Minibinder mutations against a bacterial RCC1 repeat-containing protein

The target is a bacterial RCC1 repeat-containing protein.

Target sequence: MSAGIVHTCALTADSTAYCWGRNSFGQLGDTTFADTTQPVAVRGDLKFTGLTLGFSHSCGLTADGTAYCWGDNQLGQLGDTVMAQSTVPVPVDGGFVYRALSAGAAHTCGITIGNAARCWGADAEGELGSPPTHNCAGPSAAGPCSPVPQAVAGGYTFTAISAGNHHTCAIATDQRVYCWGLNSNGQLGSGATSVALRP

Starting binder sequence: DYDFDYKNMTPVELRELTYFFFYAYKDGELSEDELAELMKKVMPDKEDARKWAKEQKKKVPKENKFLQELYDFVLKVMS

Backbone model:
Amino acid sequence: MSAGIVHTCALTADSTAYCWGRNSFGQLGDTTFADTTQPVAVRGDLKFTGLTLGFSHSCGLTADGTAYCWGDNQLGQLGDTVMAQSTVPVPVDGGFVYRALSAGAAHTCGITIGNAARCWGADAEGELGSPPTHNCAGPSAAGPCSPVPQAVAGGYTFTAISAGNHHTCAIATDQRVYCWGLNSNGQLGSGATSVALRP
Amino acid sequence: DYDFDYKNMTPVELRELTYFFFYAYKDGELSEDELAELMKKVMPDKEDARKWAKEQKKKVPKENKFLQELYDFVLKVMS
Repeated sequence: MSAGIVHTCALTADSTAYCWGRNSFGQLGDTTFADTTQPVAVRGDLKFTGLTLGFSHSCGLTADGTAYCWGDNQLGQLGDTVMAQSTVPVPVDGGFVYRALSAGAAHTCGITIGNAARCWGADAEGELGSPPTHNCAGPSAAGPCSPVPQAVAGGYTFTAISAGNHHTCAIATDQRVYCWGLNSNGQLGSGATSVALRP
Repeated sequence: DYDFDYKNMTPVELRELTYFFFYAYKDGELSEDELAELMKKVMPDKEDARKWAKEQKKKVPKENKFLQELYDFVLKVMS
């Protein structure tokens, strides 16, 4: 196990997820809050085609395109409006069908089968790519968040998406790269919902 | 040792440091007094911290001992 504050998950050959590491938010998906040094099976009898992990949450994509997330939801990173956390996989709200998912530190994004990008979770840095609609409590102050998948602004369609810790980048169907979110080190080129075009 | 540039950190980073410091305390790497001082650095507004801890403590299951203890510690320190 890493000595950090993260957890790890892996898929078996039969598409079953196992996770290990920190579990104080239920991010191992094993019905408990107990940390482990050995792999434990994610519950729910789900088969995943891919997994993506944030700092304190986990998400998986099933073959029918349903996104499931588990772990911390204090910032809406599970895409669920009800629970503060889940120790088992829960479906992301909204009924969207995804073909790709990517998790940042405290947010999650997906590309739908229609090539739309939708993001949910923390938005204090603009990492969701759309105007904020909710606020979540934080230790320093309430900040923008979305517990429901929000469409990324601009009307673009995307073929690939990657969430960084506090930002998101995606490859549009026109092959351009668009990024949004935290830009304090110039990694995006402009503001929270802005787009950095790279020929 | 933990001399981060707190003023330039994002709200998400500050939140994650809160949990990181509490892990270090539970692992025996920080004393209670050291934890309290670090918590005050990541949560400079006592009223906001108390409001957050009270709300989160209500939402989190009582069997989540780690988080329940963390929120109680915040309420103690920010009293």

All complexes here are modeled, and the binding outcomes drawn from them are predictions rather than measurements.

The first round tries N64F, and this variant is predicted to bind far worse. Asn64, in a binder loop, hydrogen bonds to the target's Gln85 and Ser24 backbone and lies against Phe33. Phenylalanine cannot make those bonds, which may be why the variant has no reliable pose. The starting design remains the running best.

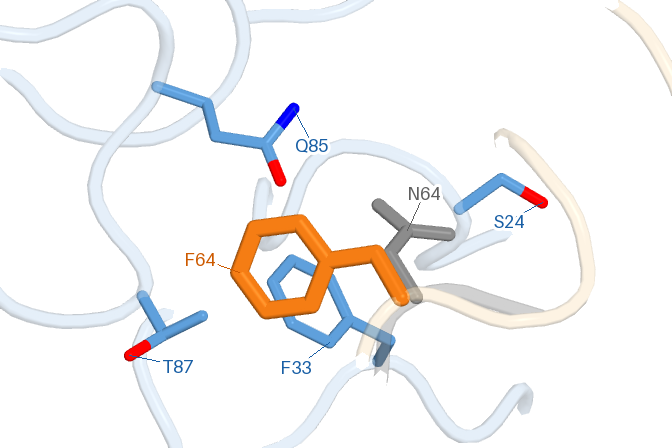
N64F laid onto the earlier pose near target Ser24, Phe33 and Gln85, with the old side chain gray, the new one orange and target residues blue. These views use one predicted model apiece and draw its polar contacts as dashes; some don't hold up in repeat predictions, and the text doesn't count them.

Under T18M and V42H together, predicted binding is severely impaired. Thr18 in binder helix 1 only grazes target Pro139, as Val42 in helix 2 does Ser140. The bulkier pair yields no dependable pose. Crowding is possible, but neither mutation can be singled out, and both are dropped.

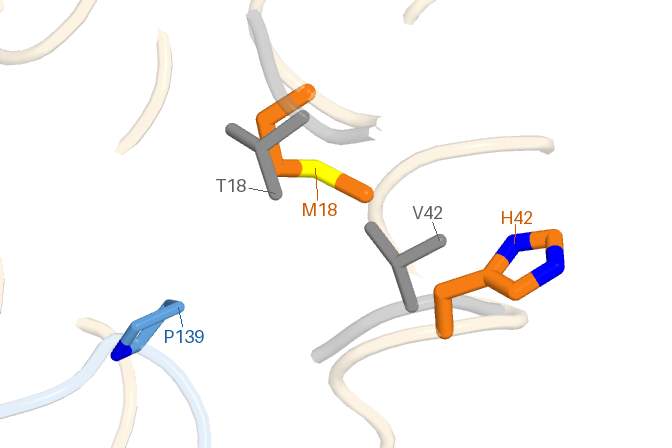
T18M and V42H laid onto the earlier pose, beside target Pro139.

Checked in silico, F20L looks like a downgrade. Phe20 in binder helix 1 has no consistent target contact, and the leucine variant cannot be placed with confidence, so the contacts leave the loss unexplained. The starting design stays.

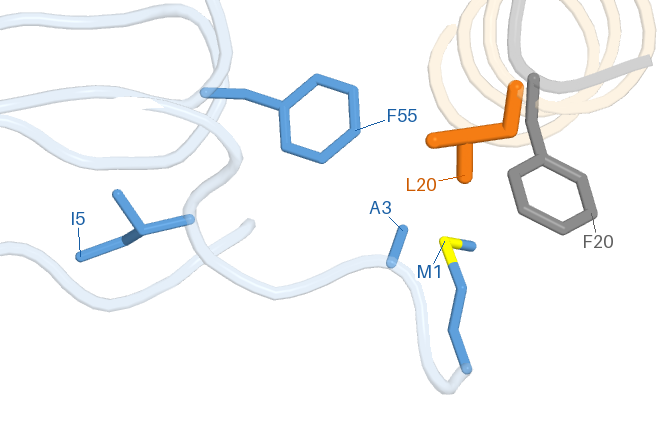
F20L with target Met1, Ala3, Ile5 and Phe55.

W52F is predicted to be detrimental to binding. Trp52 in binder helix 3 rests on the target loop of Ala137, Gly138 and Pro139. The smaller ring probably covers this stretch less well, though the variant's pose is too uncertain to tell. Trp52 is retained.

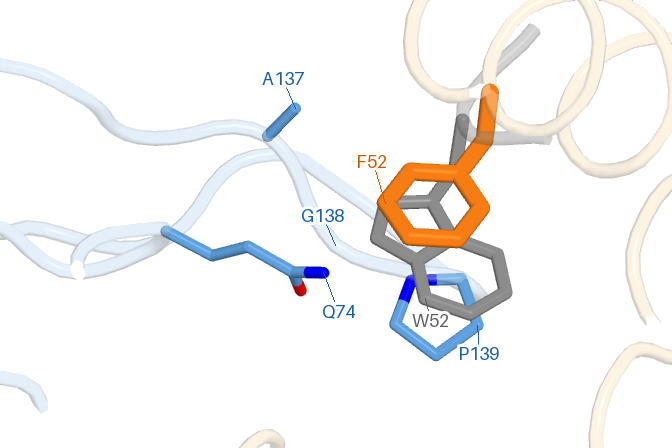
W52F with target Gln74, Ala137, Gly138 and Pro139.

With R15Y, modeled binding appears enhanced. Arg15 in binder helix 1 forms a salt bridge with target Asp72, hydrogen bonds to Gln74 and leans on Leu75 and Pro139. Tyrosine hydrogen bonds to both Asp72 and Gln74 and packs against Gln74, Leu75 and Pro139. A ring with a polar tip seems to suit this partly hydrophobic site, even though binder Glu13 loses its hydrogen bond to His166 and binder Asp48 its packing on Ser140. The R15Y design becomes the running best.

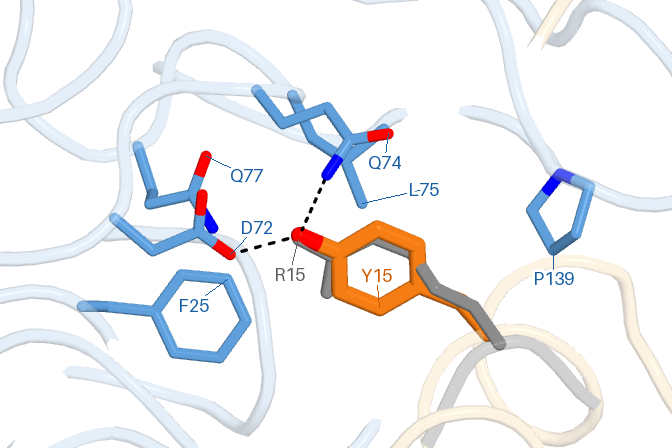
R15Y with target Asp72, Gln74, Leu75 and Pro139.

The Q56R variant is expected to bind much more weakly. Gln56 in binder helix 3 sits against target Gln74. Arginine keeps that contact and adds a hydrogen bond, but binder Val60 and Pro61 come away from target Gln85. The longer side chain may displace that loop, and the mutation is set aside.

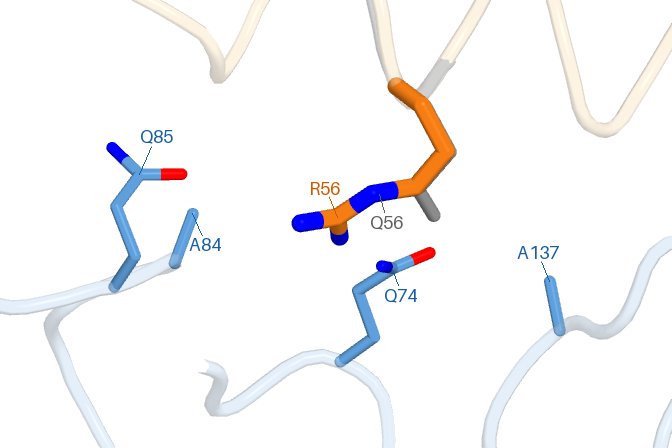
Q56R with target Gln74, Ala84, Gln85 and Ala137.

Under V60E, computed binding is badly impaired. Val60, in the binder loop after helix 3, touches target Gln85, while the glutamate variant finds no convincing pose. A charge may be poorly tolerated in this spot. Val60 stays.

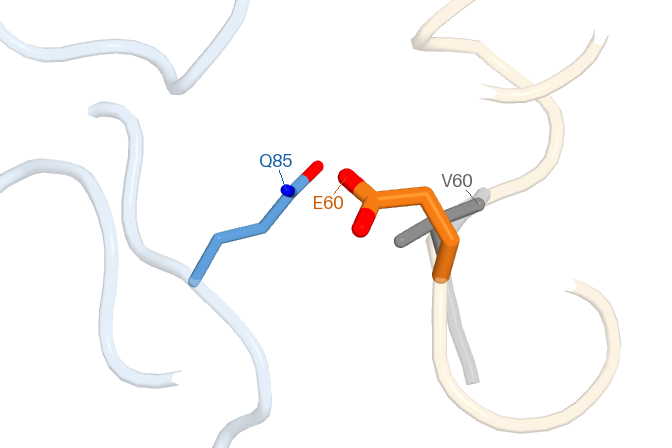
V60E laid onto the earlier pose, beside target Gln85.

E13L looks like a major downgrade in silico. Glu13 in binder helix 1 lies against target His166, and with leucine the complex is not modeled reliably. A polar side chain may be the better neighbor for that histidine, so the loss could reflect its removal. The running best is unchanged.

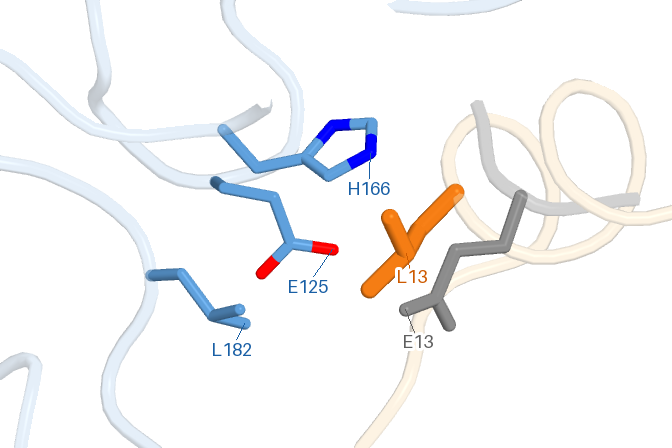
E13L with target Glu125, His166 and Leu182.

V12N is predicted to be highly detrimental. Val12, early in binder helix 1, nestles against target Ala106 and His166. The asparagine variant has no trustworthy pose, plausibly because a polar amide is a poor substitute for compact hydrophobic packing. It is discarded.

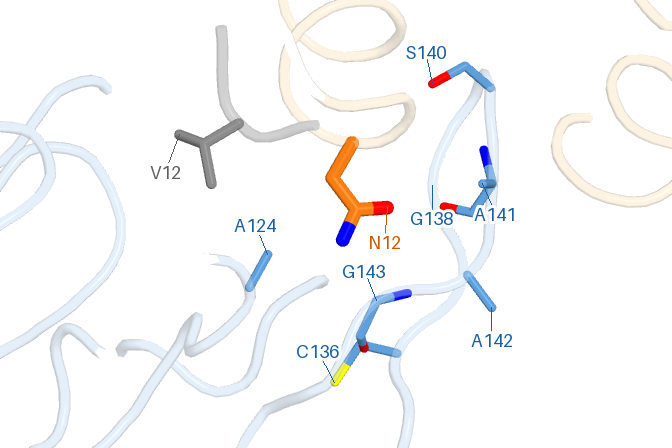
V12N laid onto the earlier pose, with target Ala124, Gly138, Ser140 and Ala141.

With F20L and Q56R together, predicted binding appears greatly enhanced. In the running best, binder Phe20 touches target Ala3, whereas Leu20 meets Phe55. Binder Arg56 keeps the Gln74 contact that Gln56 makes and now forms a salt bridge with Asp72. Binder Tyr15 trades its hydrogen bond to Gln74 for one to Ser56 and reaches Phe55, and binder Leu14 meets Ser140.

Each mutation fares worse when tried alone, although F20L is tried alone only before Tyr15 is present. Binder Val60 and Pro61 again leave Gln85, so that loss cannot by itself explain the earlier Q56R result. The pair may allow a slightly different seating on Phe55 and Asp72. Both join R15Y in the running best.

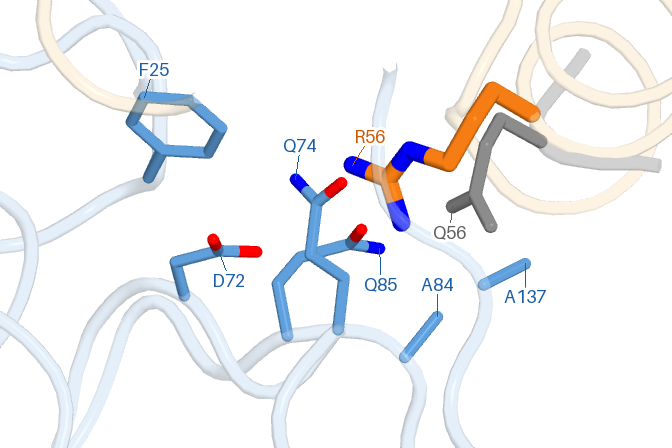
Q56R with target Asp72, Gln74, Ala84 and Gln85.

The D48N variant is predicted to bind better. Asp48 in binder helix 3 only brushes target Ser140. Asparagine hydrogen bonds to the backbone of Gly138, Pro139 and Ser140 and packs against Ala141. Its amide can donate hydrogen bonds to backbone carbonyls, which a charged aspartate cannot, and this likely accounts for the gain. D48N is carried forward.

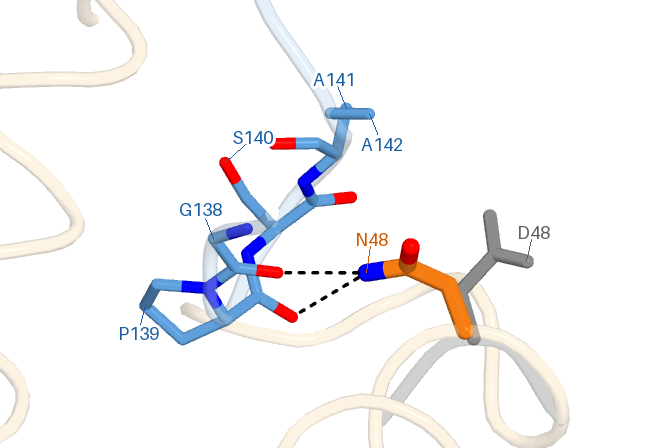
D48N with the target loop from Gly138 to Ala142.

Under Y71L, modeled binding is impaired. Tyr71 in binder helix 4 makes only glancing contact with target Phe25 and Gln74, and leucine makes none that lasts. Binder Trp52 and Arg56 gain contacts with Gln74, but binder Tyr15 loses Phe55, Ser56 and Gln77. Tyr71 may help indirectly by steadying the arrangement around Tyr15, and it is kept.

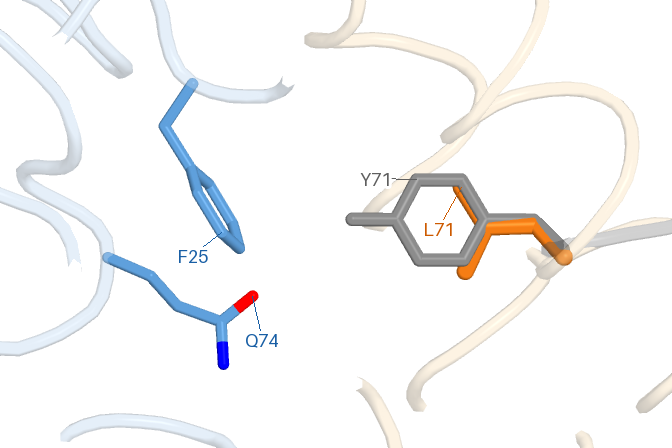
Y71L with target Phe25 and Gln74.

In silico, Y19G looks like a steep downgrade. Tyr19 in binder helix 1 packs against target Phe25 and Phe55 and hydrogen bonds to Gln74. Glycine loses all of this, and binder Pro11, Val12 and Tyr15 shed contacts too. Removing the ring probably leaves a gap, and glycine may also loosen the helix. The running best stands.

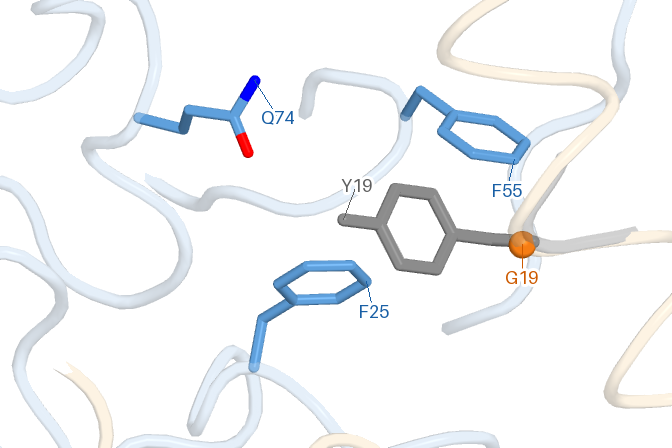
Y19G with target Phe25, Phe55 and Gln74.

Applied together, L67Q and Y71K are predicted to be very detrimental. In binder helix 4, Leu67 touches target Ser24 and Phe25, while glutamine keeps only Phe25. Lys71 loses the tyrosine's light contacts, and binder Tyr15 again parts from Phe55, Ser56 and Gln77. Polar side chains may be ill suited beside Phe25, but the share of each mutation is unknown. Neither is kept.

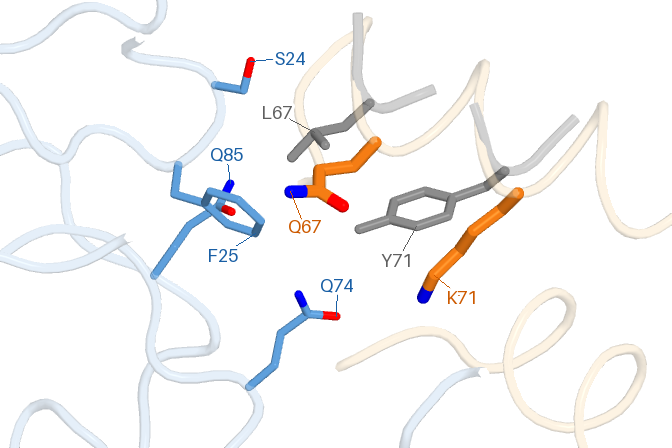
L67Q and Y71K with target Ser24, Phe25, Gln74 and Gln85.

With Y15E, computed binding appears diminished. By now binder Tyr15 packs against target Phe55, Gln74, Leu75 and Pro139 and hydrogen bonds to Ser56, Asp72 and Gln77. Glutamate retains only Pro139. It is shorter than either tyrosine or arginine and brings a like charge toward Asp72, both likely drawbacks. Tyr15 remains.

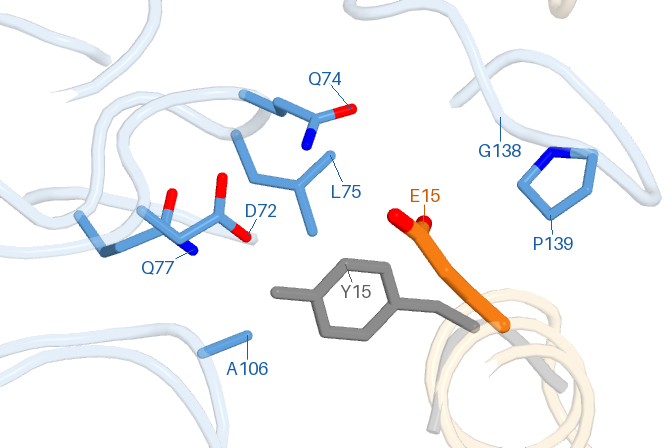
Y15E with target Asp72, Gln74, Leu75, Gln77 and Pro139.

For the L14F variant, much weaker binding is predicted. Position 14 in binder helix 1 touches target Ser140 as either leucine or phenylalanine, but with the ring present, binder Tyr15 and Thr18 lose Pro139. The extra bulk may push this target loop away from the helix. The mutation is dropped.

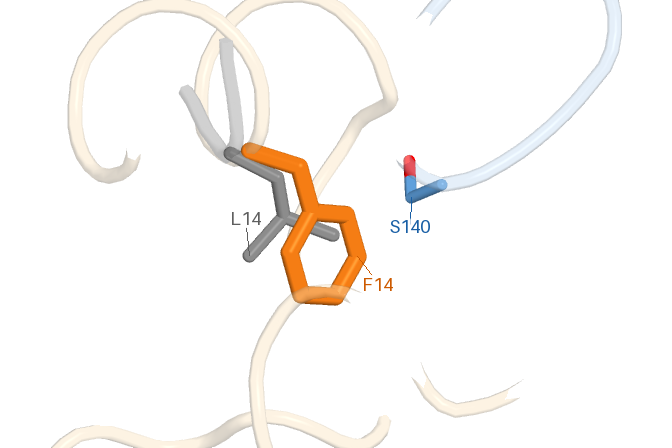
L14F beside target Ser140.

Under V12M and D27Q, predicted binding is strongly impaired. Binder Met12 keeps valine's contacts with target Ala106 and His166 and adds Leu75. Further along helix 1, Gln27 gives up the salt bridge from Asp27 to target Arg22. Binder Pro11 also loses Ala124, and binder Tyr15 loses Phe55 and Ser56. The missing charge pair, crowding by methionine or both could be responsible, and neither mutation is adopted.

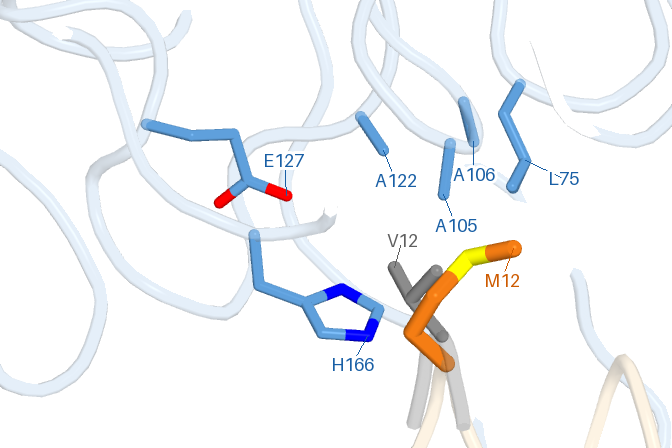
V12M with target Leu75, Ala105, Ala106 and His166.

The best design overall carries R15Y, F20L, D48N and Q56R. It has a confidently modeled interface and is predicted to bind far better than the starting design.

Final binder sequence: DYDFDYKNMTPVELYELTYLFFYAYKDGELSEDELAELMKKVMPDKENARKWAKERKKKVPKENKFLQELYDFVLKVMS

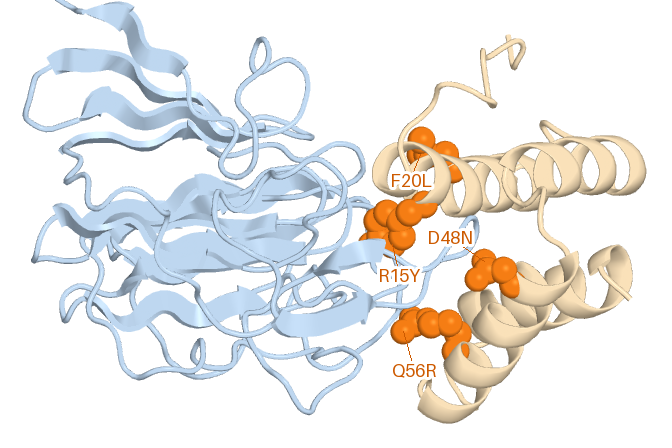
The final complex, with the target pale blue, the binder pale orange and side chains that differ from the start as orange spheres.

Against this target, the predictions favor an interface built on binder helix 1, with tyrosines that both pack and hydrogen bond: Tyr15 between target Asp72, Leu75 and Pro139, and Tyr19 against Phe25, Phe55 and Gln74. From helix 3, they favor a broad ring at 52 and a neutral amide at 48 for the target's Ala137 to Ala141 loop. Leu20 on target Phe55 and Arg56 opposite Asp72 are favored as a pair. Around this core, the best model keeps compact Val12 and polar Glu13 by target His166, Asp27 opposite Arg22, Asn64 bonded to the Ser24 backbone, and Leu67 and Tyr71 near Phe25.

The predictions disfavor acidic side chains at binder positions 15 and 60, asparagine at 12, hydrophobic replacements at 13 and 64, extra bulk at 14, and the loss of ring surface at 19, 52 or 71. Even a new contact or hydrogen bond can accompany weaker predicted binding when contacts elsewhere slip, especially those of binder Tyr15.